Scientist: A phenylalanine sits on a loop beside a helix in our target, a Roadblock/LC7 domain-containing protein from Chloroflexota. A 66-residue minibinder is modelled across both features.

Target: MADVYRIEILEARLRELTEIMPSIWETVIVSSDGFVVAAYPPPVMDDLFRDASTSQVAAMAASLMALGDQTLTRLEHGHMRRMLIEGSNGVIVIYPINRSAALAVLVDSHSAKLGLVLHAIARASDTFAKYLPD

Starting binder: DVMTEHMERMLSAHLSVFVSTGGSPRAYNSFMAVARFVAQSNPKLARKWRKRLEKEAKRIERRRRR

Predicted complex (target, then binder):
């Protein structure tokens, strides 16, 4: 399959996730090197702020994954399953899909049932793995 | 330092894509987003890699001229 077709499938799956869980503001599939693999809402050239913001989320998520993996390795706590950072105005969830990619999800903390969001993220992650090289 | 090595790996990967795409605007913006993120904690490293980007951009521009 062509890479464009695969990216369109990933974007559609991300859209479905946000439709099921309206508390989700933004989803980004990121590579371990900080590339945006897919995002919903998708970045657009006409909105330079939006495109730059998505790319910075990707770099941030990749760096948090690296630090989280290092921390768990040093503590002998195994592999990172997920990272959840709760702020006063929002939550970011980083959910590894495989060794080379992760799902970053930005969540509105005031309206979210986090348990349901985490469950939806885990299910979506299973569907993404088929389209992401390990 | 693991974080410095990780940041260099990101910058290197994004620069590589900028070169392989012939200097595409999307690859440039992607590199600059990583560089701005890196600059928040390591401005010297970000400057080093932006200079490398400038060199590659000039090489690409020279190849396009008649």
């Amino acid at each position: 399959m062509a890479d464009v077709y695969r990216i369109e499938i990933l974007e559609a799956r991300l859209r479905e996730l946000t439709e099921i869980m309206p508390s989700i503001w933004e989803t980004v599939i990121v590579s371990s090197d900080g590339f945006v693999v897919a995002a919903y809402p998708p970045p657009v050239m006409d909105d330079l702020f939006r495109d730059a913001s998505t790319s910075q989320v990707a770099a941030m998520a990749a760096s948090l994954m690296a630090l989280g993996d290092q921390t768990l390795t040093r503590l002998e706590h195994g592999h990172m399953r997920r990272m959840l950072i709760e702020g006063s105005n929002g939550v970011i969830v980083i959910y590894p899909i495989n060794r080379s990619a992760a799902l970053a999800v930005l969540v509105d903390s005031h309206s979210a049932k986090l348990g349901l969001v985490l469950h939806a993220i885990a299910r979506a992650s299973d569907t993404f793995a088929k389209y992401l090289p390990d | 330092d693991v974080m410095t090595e990780h940041m260099e790996r990101m910058l290197s990967a994004h620069l590589s894509v900028f070169v392989s795409t012939g200097g595409s605007p999307r690859a440039y913006n992607s590199f600059m987003a990583v560089a701005r993120f890196v600059a928040q904690s390591n401005p010297k490293l970000a400057r080093k890699w932006r200079k490398r980007l400038e060199k590659e951009a000039k090489r690409i521009e020279r190849r396009r001229r008649r």

How do they meet?

Colleague: The binder's first helix runs from target Gln70 to the loop carrying that phenylalanine, Phe35. Its second helix lies against the target helix around Ala59. All structures here are computed, and each effect comes from comparing predicted interfaces, with nothing measured. Every design adds binder mutations to the parent, the best design so far.

Scientist: What happens with Val2 to Leu, Met3 to Ile and Met10 to Tyr?

Colleague: They are predicted to destabilize the complex greatly. In the parent's first helix, Val2 meets target Gln70, Met3 meets target Ser63 and Leu67, and Met10 lies against target Asp33 and Ala59. Tyrosine may be too bulky there, but no reliable pose remains to show it.

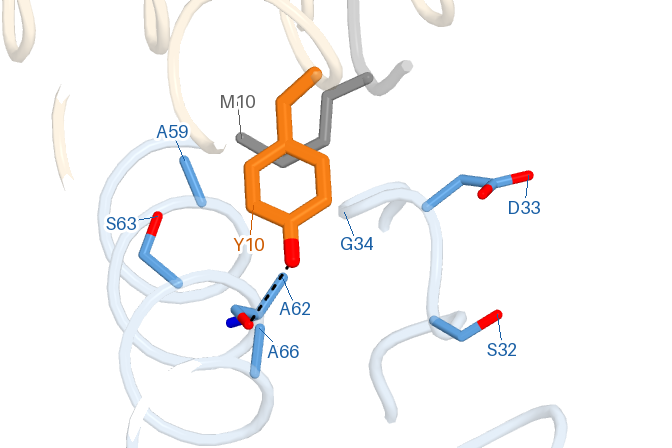
Met10 to Tyr near target Asp33 and Ala59, with the old side chain gray, the new one orange and target residues blue. Each close-up shows one of several predicted models, with close polar atoms joined by dashes; the discussion ignores those that don't recur across predictions.

Scientist: And Asn29 to Asp with Ser30 to Gly?

Colleague: That pair is expected to hurt. Neither residue at position 29 holds a steady target contact, and glycine loses serine's faint touch on target Phe35. The contacts explain little, though glycine may loosen the second helix.

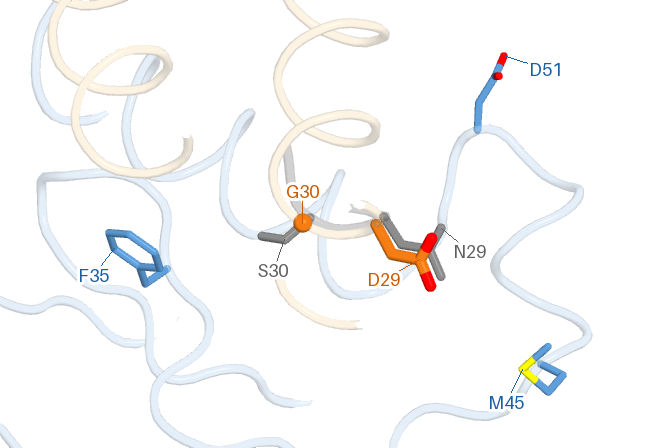
Asn29 to Asp and Ser30 to Gly, with target Phe35, Met45 and Asp51.

Scientist: How about Val2 to Ile and Ala13 to Pro?

Colleague: Binding is predicted to weaken sharply, with no dependable placement of the binder. The parent's Ala13 rests on target Asp33 and Phe35. Proline lacks the backbone hydrogen a helix needs, so it could distort this stretch, though the isoleucine may contribute.

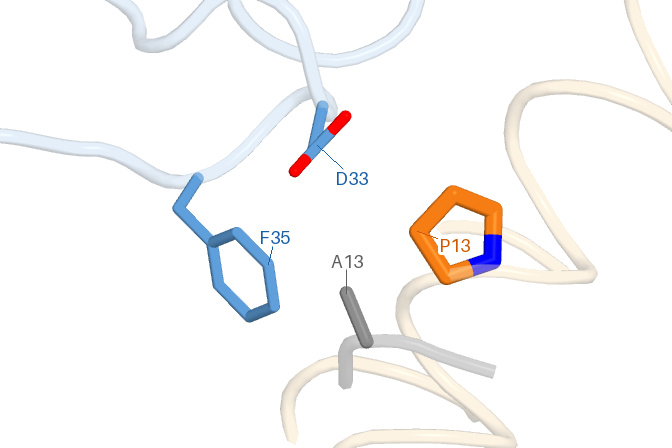
Ala13 to Pro beside target Asp33 and Phe35.

Scientist: What about Met3 to Val, His6 to Phe and Phe37 to Leu?

Colleague: They are expected to hurt badly. Binder His6 hydrogen bonds to target Ser63, which a phenylalanine side chain cannot do. In the second helix, Phe37 covers target Ala59, Met60 and Ser63, and leucine offers less surface. Either could matter, but the new arrangement is uncertain.

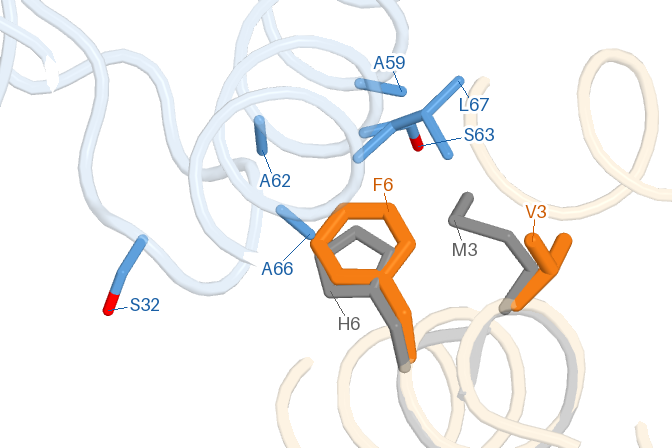
His6 to Phe and Met3 to Val, overlaid on the parent's pose near target Ser63, Ala66 and Leu67.

Scientist: Take Met3 to Arg, Met10 to Leu and Phe37 to Met.

Colleague: The prediction is a far less stable complex, without a trustworthy pose. Three nonpolar contacts change together. Arginine would bring charge beside target Leu67, leucine branches where methionine is slender, and position 37 loses its ring. Their effects cannot be separated.

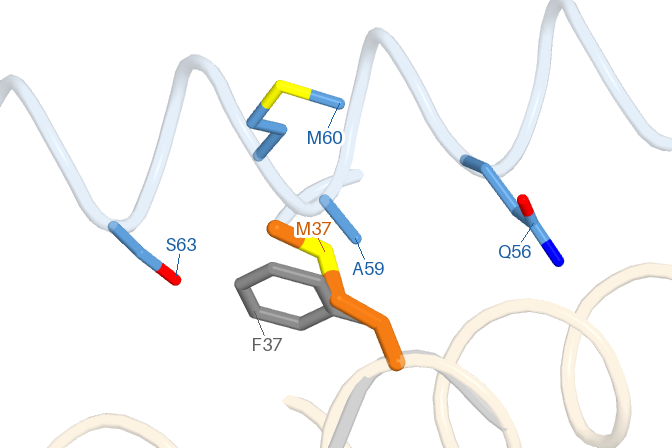
Phe37 to Met, overlaid on the parent's pose near target Ala59, Met60 and Ser63.

Scientist: What do Val2 to Arg, Val17 to Phe and Phe37 to Lys do?

Colleague: They are predicted to weaken binding greatly, leaving the binder's position unresolved. Its Val17 originally leans on target Phe35, where a ring might crowd. Lysine would trade an aromatic face for a charge beside nonpolar target Ala59 and Met60, which is plausibly costly.

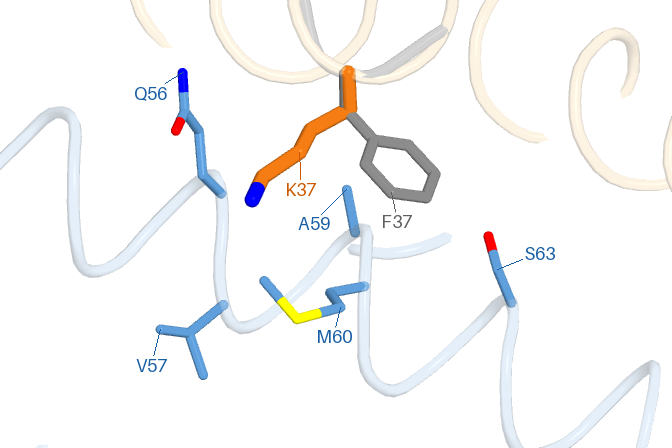
Phe37 to Lys, overlaid on the parent's pose near target Gln56, Ala59 and Met60.

Scientist: And His6 to Gln, Met10 to Tyr and Phe37 to His?

Colleague: Expect a large loss of stability. No convincing pose emerges, so I can only infer that more polar rings at positions 10 and 37 suit the surface around target Ala59 poorly. Glutamine might also alter the hydrogen bond to target Ser63.

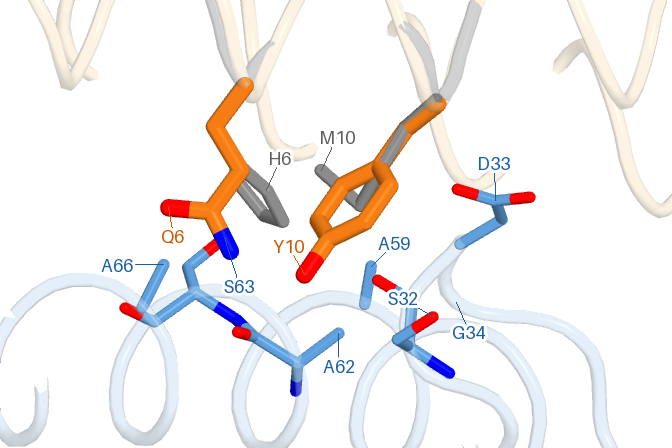
Met10 to Tyr and His6 to Gln, overlaid on the parent's pose near target Asp33, Ala59 and Ser63.

Scientist: What follows from Met3 to Leu, Arg9 to Ala and Ser30 to Ala?

Colleague: Predicted binding is much weaker. Leucine keeps target Ser63 but no longer reaches Leu67, while the alanines replace residues with only glancing contacts. Binder His6 loses its hydrogen bond to target Ser63, and binder His14 loses one to the target Asp33 backbone, despite new packing against Gly34.

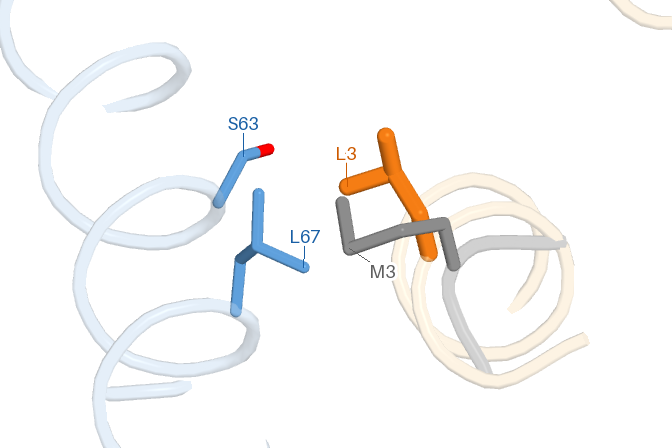
Met3 to Leu beside target Ser63 and Leu67.

Scientist: How about Val17 to Asp, Arg36 to Asp and Phe37 to Trp?

Colleague: These are predicted to stabilize the complex, and the design becomes the parent. Tryptophan keeps the packing on target Ala59, Met60 and Ser63 and adds a hydrogen bond to that serine, as its ring NH allows. Binder Asp17 still meets target Phe35, and binder Asp36 only grazes target Gln56. The new bond is a plausible cause, but the aspartates may share the credit.

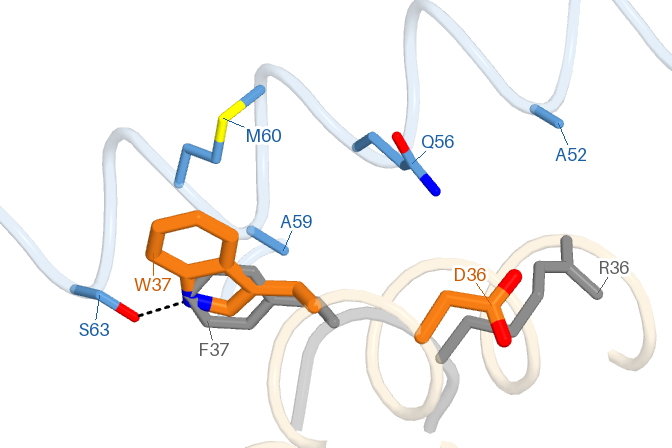
Phe37 to Trp and Arg36 to Asp, with target Gln56, Ala59, Met60 and Ser63.

Scientist: From there, what about Arg9 to Val and Ser30 to Thr?

Colleague: They are expected to hurt. Both new residues merely brush the target, but contacts shift elsewhere. Binder His6 and Met10 gain some, while Trp37 loses its hydrogen bond to target Ser63 and binder His14 loses its bond to target Asp33. Those losses may outweigh the gains.

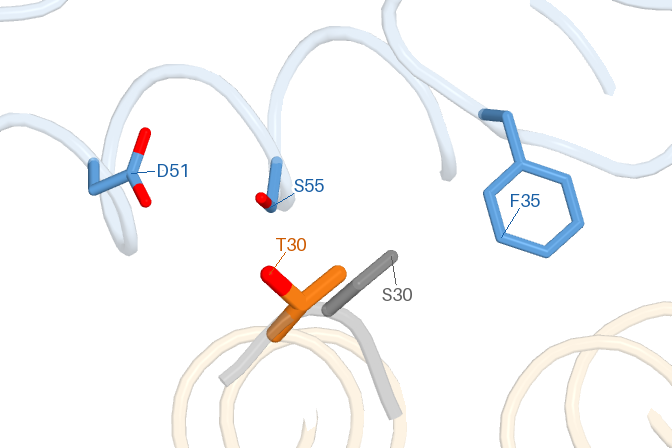
Ser30 to Thr, with target Phe35, Asp51 and Ser55.

Scientist: And His6 to Lys with Met7 to His?

Colleague: Binding is predicted to strengthen, so both carry forward into the new parent. Binder Met7 has no steady contact, whereas His7 hydrogen bonds to target Ser63. Lys6 gives up histidine's bonds to that serine and reaches the backbone of target Ser32, still resting on target Ala66. Binder Met10 also gains packing on target Ala59 and Ala62. The pair seems to divide the work between loop and helix.

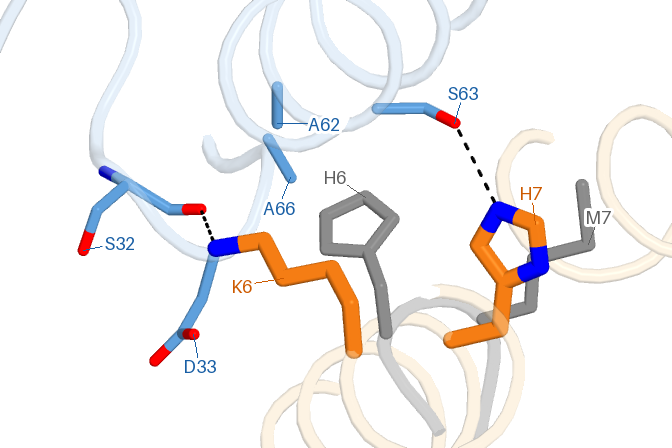
His6 to Lys and Met7 to His, with target Ser32, Ser63 and Ala66.

Scientist: What happens with Met3 to His, His14 to Val and Trp37 to Phe?

Colleague: They are predicted to destabilize the complex severely, and no credible pose remains. Valine cannot reproduce histidine's bond to the target Asp33 backbone, nor phenylalanine tryptophan's bond to target Ser63. Position 3 also turns polar beside target Ala66 and Leu67. All three could contribute.

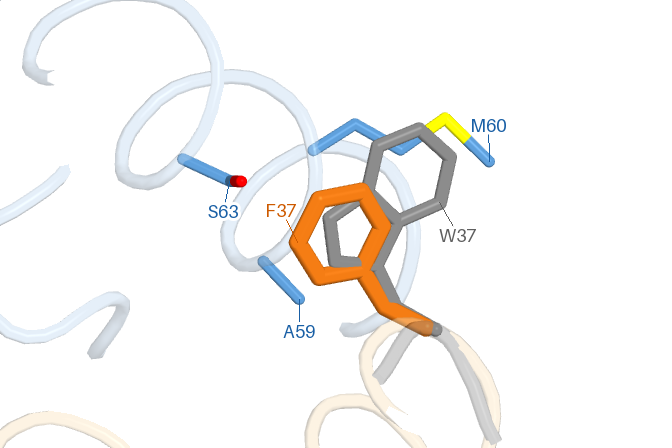
Trp37 to Phe, overlaid on the parent's pose near target Ala59, Met60 and Ser63.

Scientist: Take Lys6 to Gln, His7 to Phe and Val34 to Thr.

Colleague: That combination is expected to hurt. Glutamine bonds to the backbone of target Ser32 and Ala62, and threonine, like valine, just skims target Ala59. Phenylalanine loses histidine's hydrogen bond to target Ser63, a likely cost, and some packing elsewhere disappears too.

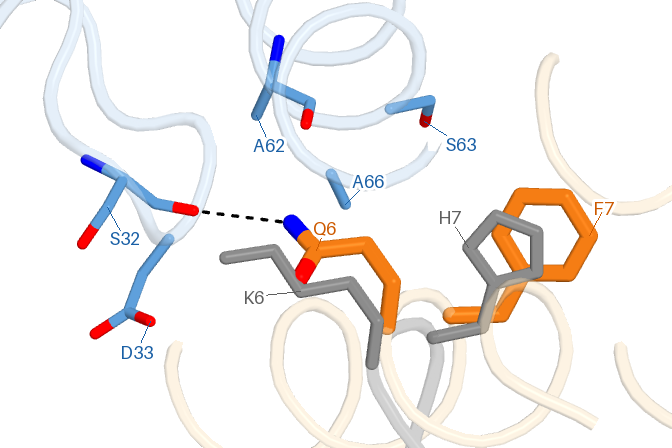
Lys6 to Gln and His7 to Phe, with target Ser32, Ala62 and Ser63.

Scientist: What about Lys6 to Arg and Trp37 to Phe?

Colleague: They are predicted to weaken binding greatly. Arginine keeps lysine's contacts, while phenylalanine keeps the packing but drops the bond to target Ser63. Binder Met3 and Met10 also lose target Ala66 and Ala62, respectively. This suggests tryptophan matters, without isolating it.

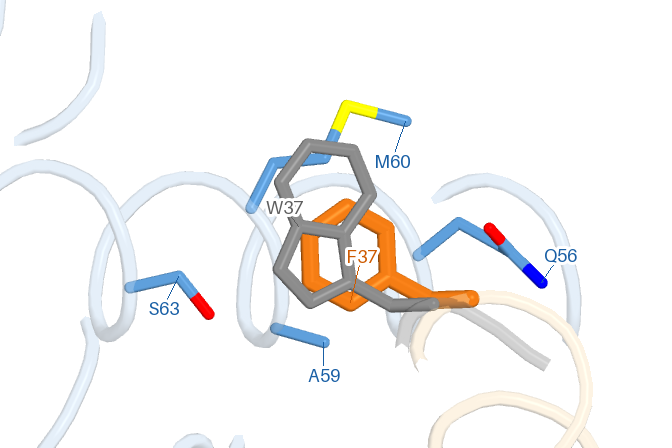
Trp37 to Phe, with target Gln56, Ala59, Met60 and Ser63.

Scientist: And Met10 to Leu with Arg26 to Tyr?

Colleague: The complex is predicted to be far less stable, with no clear binding position. The parent's Met10 fits among target Asp33, Ala59 and Ala62, whereas its Arg26 hardly reaches target Pro43 and Asp51. I suspect the branched leucine fits poorly, though tyrosine could contribute.

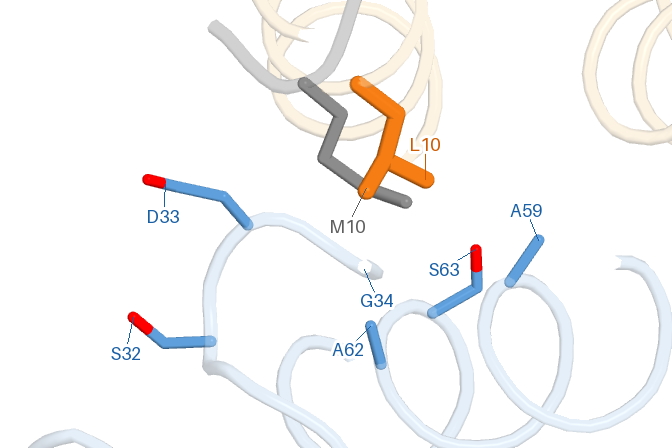
Met10 to Leu near target Asp33, Ala59 and Ala62.

Scientist: How do Met10 to Tyr and His14 to Ile fare?

Colleague: Together they are expected to hurt a great deal. The pose is unreliable, but tyrosine could crowd the junction of target loop and helix, and isoleucine's side chain cannot replace the hydrogen bond to target Asp33.

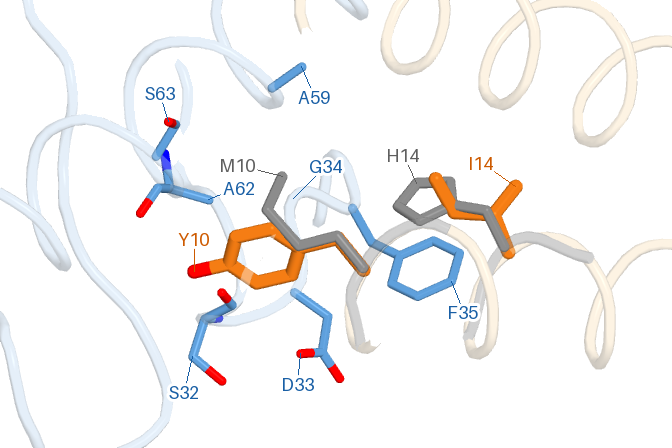
Met10 to Tyr and His14 to Ile, overlaid on the parent's pose near target Asp33, Phe35 and Ala59.

Scientist: What of Val2 to Ala, Met10 to Trp and Ala13 to Pro?

Colleague: Predicted binding weakens drastically, again without a settled pose. Alanine offers target Gln70 less surface, tryptophan needs more room than methionine, and proline may bend the helix facing target Phe35. No single cause can be assigned.

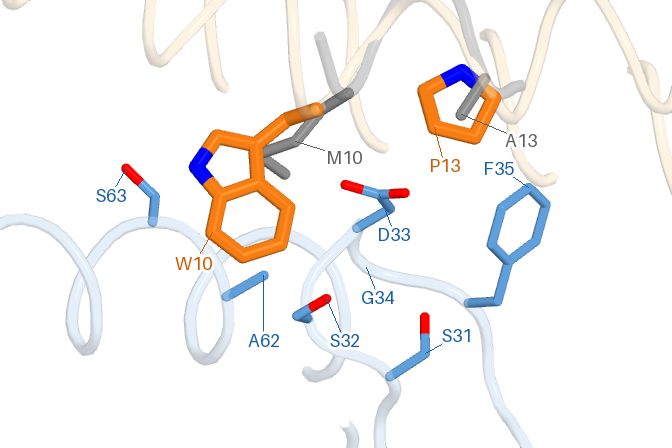
Met10 to Trp and Ala13 to Pro, overlaid on the parent's pose near target Asp33, Phe35 and Ala62.

Scientist: And Met3 to Leu, His7 to Phe and Trp37 to Phe?

Colleague: They are predicted to destabilize the complex. Both phenylalanines forfeit hydrogen bonds to target Ser63, and leucine keeps target Leu67 but loses Ala66. New packing by binder Val2 and Lys6 may soften the loss, though the contacts don't clearly explain why it is milder than in the arginine and phenylalanine design.

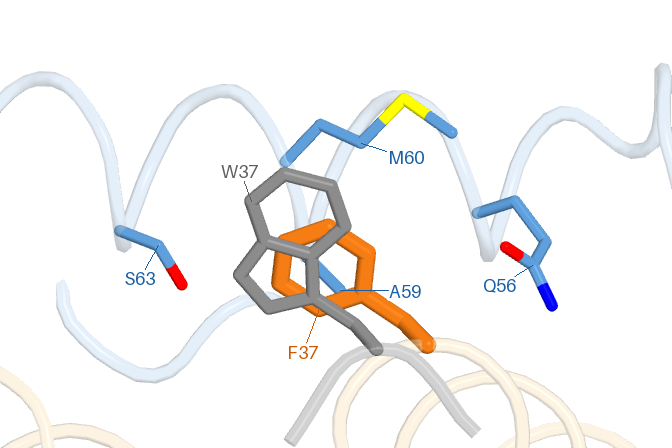
Trp37 to Phe beside target Ala59, Met60 and Ser63.

Scientist: Which design comes out best overall?

Colleague: The one carrying His6 to Lys, Met7 to His, Val17 to Asp, Arg36 to Asp and Phe37 to Trp. It is predicted to bind far more strongly than the starting design, with a confidently modelled interface.

Its sequence: DVMTEKHERMLSAHLSDFVSTGGSPRAYNSFMAVADWVAQSNPKLARKWRKRLEKEAKRIERRRRR

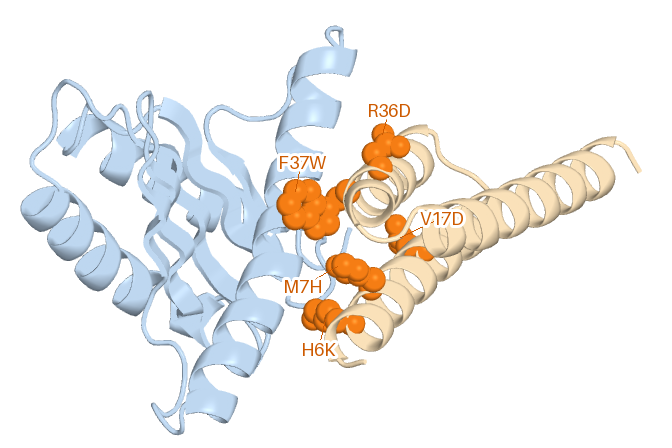
The final complex, with the target pale blue, the binder pale orange and side chains that differ from the start as orange spheres.

Scientist: So what does this target want from a binder?

Colleague: The predictions favor nonpolar packing combined with well-placed hydrogen bonds, though mutations come in groups, so individual roles are inferred. On the target helix, they favor binder Trp37 covering target Ala59 and Met60, with both it and binder His7 bonding to target Ser63. Flexible methionines suit binder position 3, against target Ala66 and Leu67, and position 10, between helix and loop.

Along the target loop, they favor backbone hydrogen bonds from binder Lys6 and His14, and a small, helix-friendly Ala13 against target Phe35. They disfavor designs with rings or branching at position 10, proline at 13, or side chains unable to hydrogen bond at 7, 14 and 37.